The binder, an antibody Fv, covers a patch of the YetF C-terminal domain-containing protein from Paenibacillus where helices, strands and loops present a mix of aromatic, aliphatic and polar side chains.

Target sequence: MPAQIKYASLPLPLIMNGKVMDKNLEQISQTRFWLKNQIQFRGLKHFKEINLCTLDHKGRMYIVTGE

Starting design: VH: QVQLVQSGAEVKKPGSSVKVSCKASGGTSSNYVISWVRQAPGQGLEWMGWINIKSGNTNYAQKFQGRVIITADESSNTAYMELNSLKSEDTAVYYCAKRDIYYDYERRIITLDDILIWGQGTMVTVSS VL: DIVLTQTPLSLPVSLGDQASISCRSSQSLSNPYLGTNLHWYLQKPGQSPKLLIYKVSNRFSGVPDRFSGSGSGTDFTLKISRVEAEDLGVYFCSQDFQYEFATFGAGTKLELK

All structures and binding effects here are computed by a structure prediction model, not measured. Binder residues carry H: or L: for the heavy or light chain, target residues have no prefix, and numbering is sequential along each chain. Each round modifies the parent sequence, the best design so far.

What does H:I101V + L:E100T do to the starting design? The predicted effect is positive, and both replacements enter the parent sequence. H:Val101 rests against Arg42 as the isoleucine does, while L:100 exchanges contact with Trp34 for contact with Asn37. A short, neutral side chain may suit this helix better than glutamate, though either replacement could be responsible.

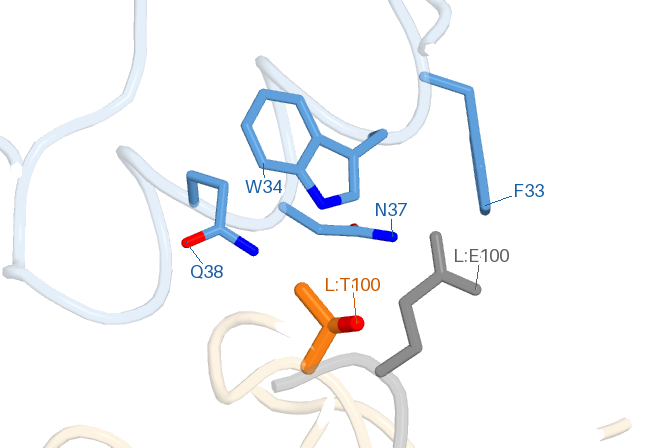
L:E100T near Trp34 and Asn37, with the old side chain gray, the new one orange and target residues blue. Each close-up shows one of several predicted models, with close polar atoms joined by dashes; a bond that most other predictions lack is treated as absent in the text.

How does H:R99F + L:L34Y fare? It gives a better predicted binder and is carried forward. H:Phe99 replaces a charged side chain with an aromatic ring against Phe41. L:Tyr34 gives up leucine's contact with Trp34 but keeps Leu55, reaches Gly59 and hydrogen-bonds to Gln30. Its neighbor L:Tyr33 shifts its hydrogen bonds from Gln27 and Gly59 to the backbone of Leu12 and Leu55. Both sites plausibly contribute.

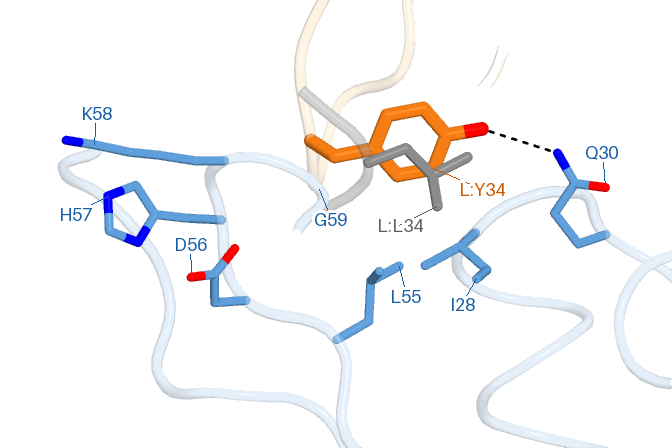
L:L34Y with Gln30, Leu55 and Gly59.

What follows from H:N31D + H:I110T? The pair is expected to hurt greatly and is dropped. H:Asp31 loses asparagine's hydrogen bond to the Arg42 backbone. H:Thr110 keeps the main-chain pairing with Ile63 but loses isoleucine's contact with Leu44, suggesting that a small polar residue fills this hydrophobic spot poorly.

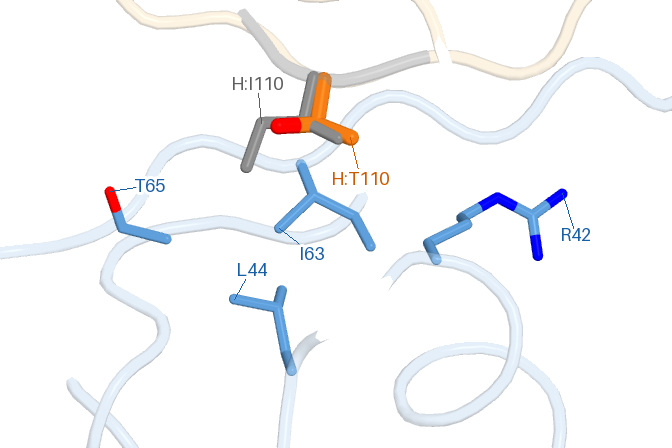
H:I110T with Arg42, Leu44 and Ile63.

Does H:F99W + L:F97S help or hurt? It is computed to be about neutral, so the parent sequence stays. Tryptophan, like phenylalanine, lies against Phe41. L:Ser97 forms hydrogen bonds to Trp34 and Gln38, which the old ring only grazes, while the salt bridge from H:Asp114 to Arg60 disappears. Gains and losses may cancel.

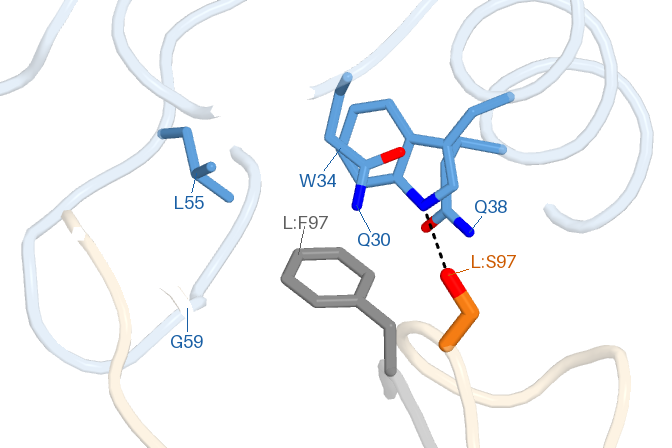
L:F97S with Trp34 and Gln38.

What happens with H:N52K + H:N59L? The variant is a far poorer predicted binder and is discarded. In the parent sequence, H:Asn52 hydrogen-bonds to the Phe41 backbone and sits against Gly43, while H:Asn59 hardly reaches Asn37. The variant cannot be placed reliably on the target, so its contacts are unknown. One possibility is that lysine is too long for a site so close to the backbone.

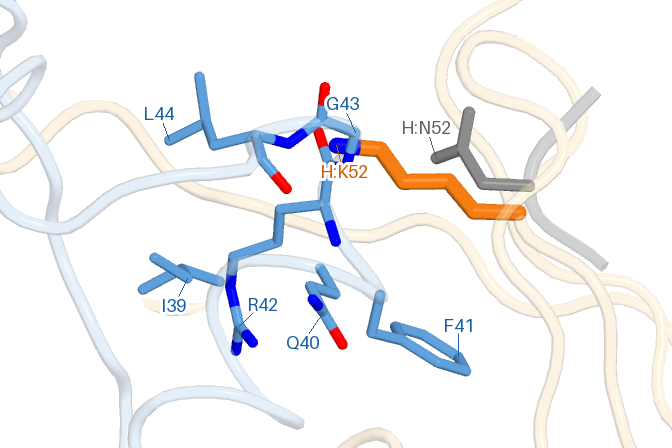
H:N52K overlaid on the parent's pose, near Phe41 and Gly43.

And H:V33Y + L:Q98D? This pair is computed to be strongly unfavorable and is not kept. H:Val33 normally touches Phe41, and L:Gln98 hydrogen-bonds to the Gly59 backbone. No trustworthy arrangement emerges for the variant, so any explanation is tentative: tyrosine may crowd Phe41, and aspartate lacks glutamine's reach and donor group.

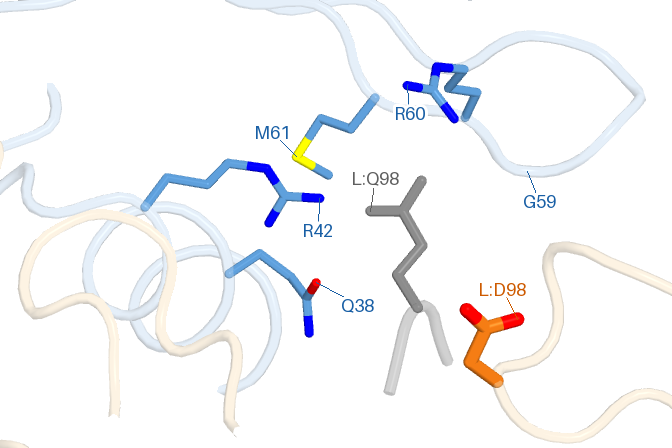
L:Q98D overlaid on the parent's pose, near Gln38, Gly59 and Arg60.

Which way does H:N57Y + L:F101Q move the design? The predicted effect is negative, and the parent sequence stands. H:Tyr57 lies against Gln40 and Lys45 but lacks asparagine's hydrogen bonds to the backbone of Gln40 and Leu44. L:Gln101 loses phenylalanine's contact with Asn37. The new packing apparently cannot make up for these losses.

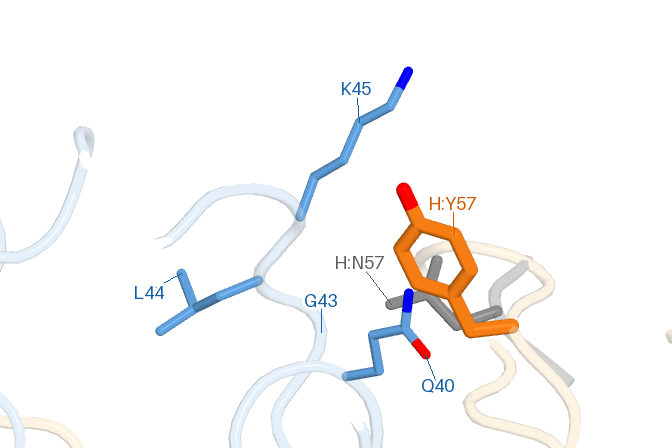
H:N57Y with Gln40, Leu44 and Lys45.

What is the effect of L:Y33F + L:Y34F? It is predicted to destabilize the complex severely, so both tyrosines stay. L:Phe33 still touches Leu12 and Ile28 and gains a main-chain bond with Gly59, but loses the hydrogen bonds to the backbone of Leu10, Leu12 and Leu55. L:Phe34 keeps its packing but loses the Gln30 bond. Since only hydroxyls are removed, at least one of them appears important.

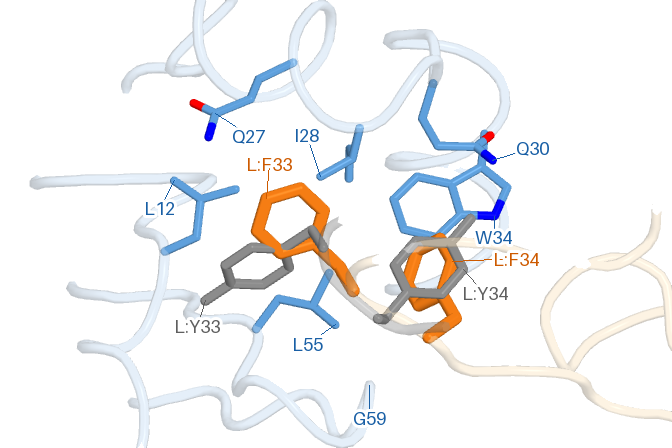
L:Y33F + L:Y34F with Leu12, Ile28, Gln30 and Leu55.

How does H:S55I + L:Y34H compare? It is a much poorer predicted binder and is set aside. H:Ile55 extends serine's contact with Gly43 to Gln40 and Lys45, but nearby H:Asn57 loses its bonds to the target backbone. L:His34 stays against Leu55 and Gly59 without bonding to Gln30. Bulk at the first site or shorter reach at the second could account for this.

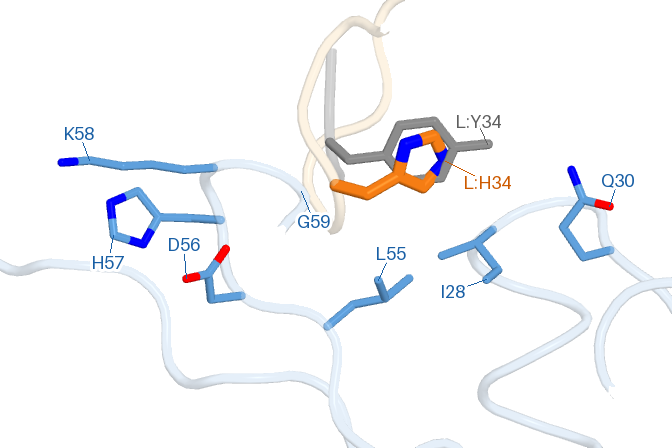
L:Y34H with Ile28, Gln30 and Leu55.

What about H:D113S + L:G35N? These replacements are expected to hurt and are dropped. H:113 makes no consistent target contact either way, and L:Asn35 merely brushes the loop from His57 to Gly59, which glycine leaves alone. Direct contacts explain little here, although L:Tyr33 loses its bond to Leu12 and the heavy chain loses links to Arg60.

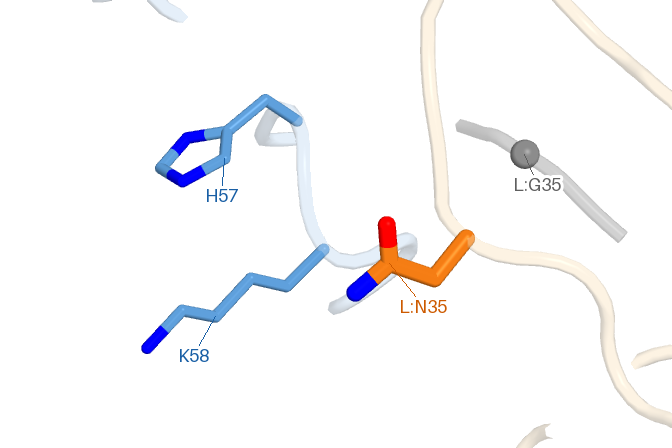
L:G35N with His57 and Lys58.

Where does H:N52Y + H:I110V lead? The predicted effect is strongly negative, leaving the parent sequence unchanged. H:Tyr52 spreads over Phe41, Arg42 and Gly43 without asparagine's backbone hydrogen bond. H:Val110 keeps the Ile63 pairing and touches Arg42, but no longer Leu44. Together with earlier rounds, this suggests a preference for asparagine and isoleucine here, though neither is tested alone.

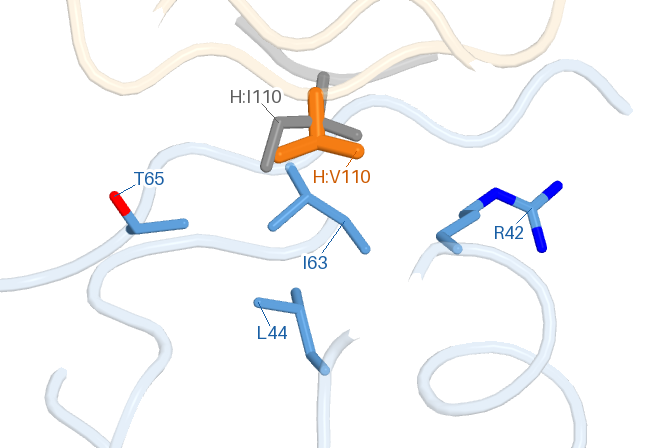
H:I110V with Arg42, Leu44 and Ile63.

What comes of H:F99Q + H:L112M? The pair is computed to be unfavorable and is not adopted. Both positions still touch Phe41, and H:Met112 retains Arg42, but leucine's main-chain hydrogen bond to Arg60 is gone. The more flexible side chains may enclose Phe41 less snugly, though the contacts do not settle this.

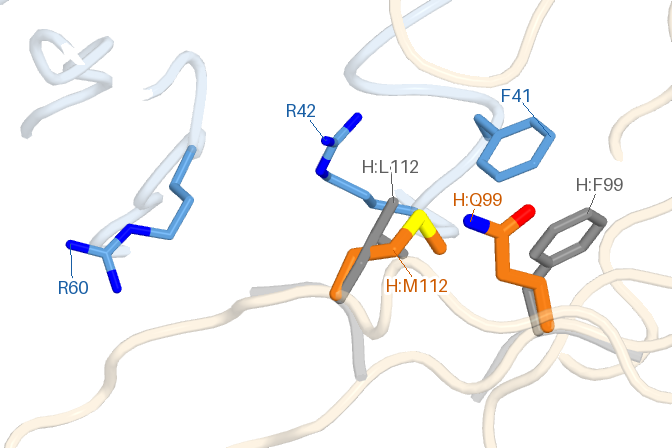
H:F99Q + H:L112M with Phe41, Arg42 and Arg60.

How does the complex respond to H:N57R + H:N59D? The pair is predicted to destabilize it greatly and is rejected. H:Asp59 gains a hydrogen bond to Asn37, and H:Arg57 bonds to Gln40, but the backbone bonds of H:Asn57 to Gln40 and Leu44 vanish. As with tyrosine, a longer residue seems a poor substitute for the compact amide.

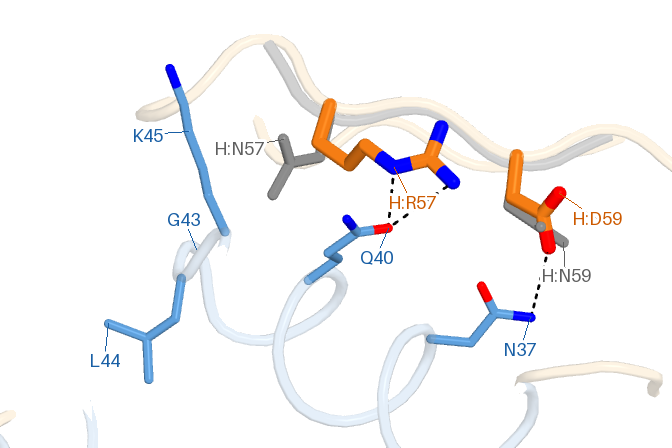
H:N57R + H:N59D with Asn37, Gln40 and Leu44.

What does L:Y33T + L:F97I bring? The result is a poorer predicted binder, so the parent sequence holds. L:Thr33 touches only Ile28 and Leu55, losing tyrosine's bonds to the target backbone and its contacts with Leu12, Asp56 and His57. L:Ile97, like phenylalanine, only skims the target. Threonine is probably too short to span the tyrosine's site.

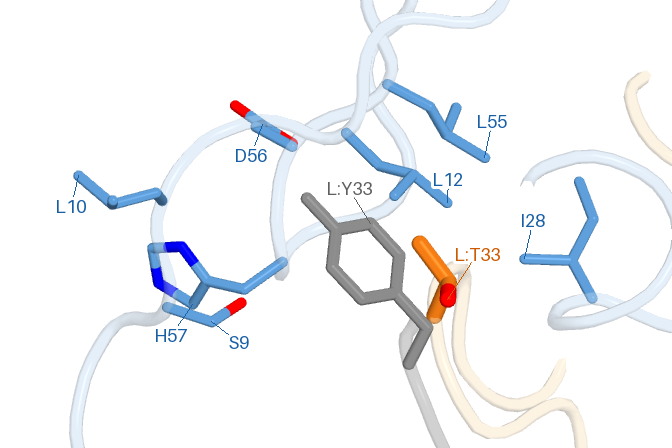
L:Y33T with Leu12, Ile28 and Leu55.

How does H:N31Y + H:R108D turn out? It is expected to hurt substantially and is discarded. H:Tyr31 preserves the hydrogen bond to the Arg42 backbone, and H:Asp108 pairs with the main chain of Thr65, which arginine scarcely touches. Elsewhere, H:Ile109 leaves Tyr62 and links to Arg60 are lost. Repulsion between aspartate and Glu67 is conceivable, but the contacts do not explain so large a drop.

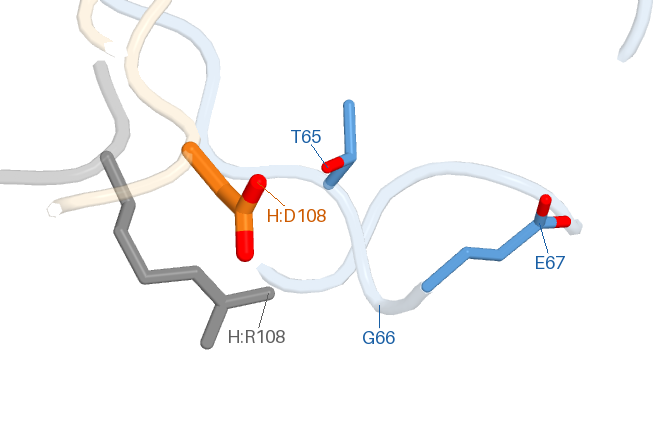
H:R108D with Thr65, Gly66 and Glu67.

What does H:S29F + L:F97D do? It is predicted to stabilize the complex, and both replacements are kept. H:29 has no stable target contact before or after. L:Asp97 turns a glancing contact into hydrogen bonds with Gln30 and Trp34, plus a main-chain bond to Gln38. Meanwhile, H:Tyr103 takes over from H:Asn31 in bonding to the Arg42 backbone, and H:Arg108 pairs with Thr65. The Gln30 bond, which serine at L:97 does not make, may matter, but an indirect contribution from H:Phe29 remains possible.

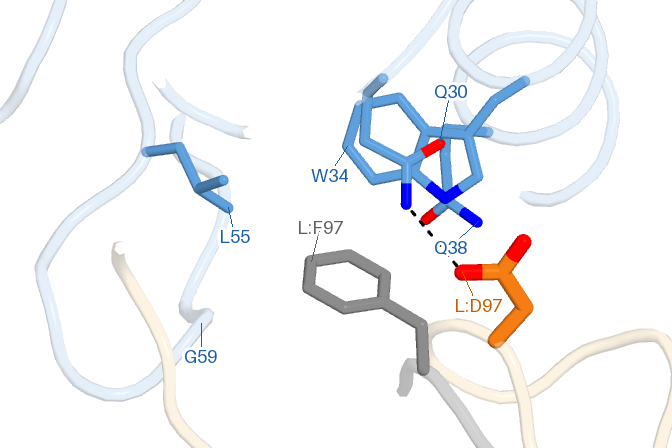
L:F97D with Gln30, Trp34 and Gln38.

The best design overall carries H:S29F + H:R99F + H:I101V + L:L34Y + L:F97D + L:E100T. It is a far better predicted binder than the start, and its interface is modelled with confidence.

Final design: VH: QVQLVQSGAEVKKPGSSVKVSCKASGGTFSNYVISWVRQAPGQGLEWMGWINIKSGNTNYAQKFQGRVIITADESSNTAYMELNSLKSEDTAVYYCAKFDVYYDYERRIITLDDILIWGQGTMVTVSS VL: DIVLTQTPLSLPVSLGDQASISCRSSQSLSNPYYGTNLHWYLQKPGQSPKLLIYKVSNRFSGVPDRFSGSGSGTDFTLKISRVEAEDLGVYFCSQDDQYTFATFGAGTKLELK

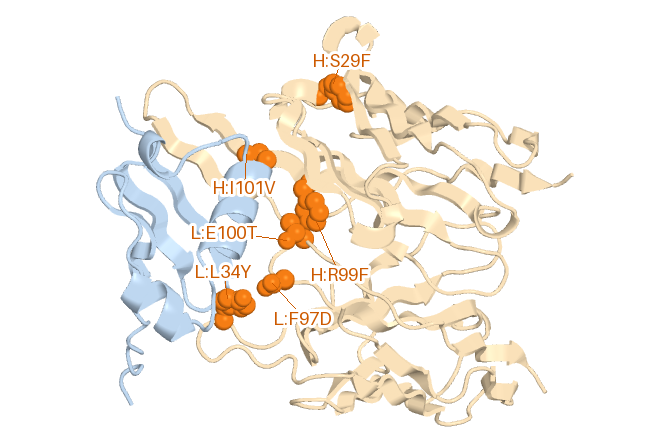
The final complex, with the target pale blue, the binder pale orange and side chains that differ from the start as orange spheres.

Against this target, the predictions favor a largely hydrophobic enclosure for Phe41, built from H:Val33, H:Trp50, H:Leu112, L:Tyr99 and an aromatic residue at H:99. They favor short amides at H:52 and H:57 to bond with the backbone between Gln40 and Leu44, and isoleucine at H:110 to reach Leu44 while pairing with Ile63. On the light chain, they favor tyrosines at L:33 and L:34, whose rings cover Leu55 while their hydroxyls bond to the target backbone and Gln30, along with small polar residues facing the helix: aspartate at L:97 and threonine at L:100.

Because the replacements come in pairs, each single-position preference is an inference. Within that limit, the predictions argue against removing those tyrosine hydroxyls, enlarging H:33, H:52, H:55 or H:57, shrinking H:110, and placing aspartate at L:98 or H:108.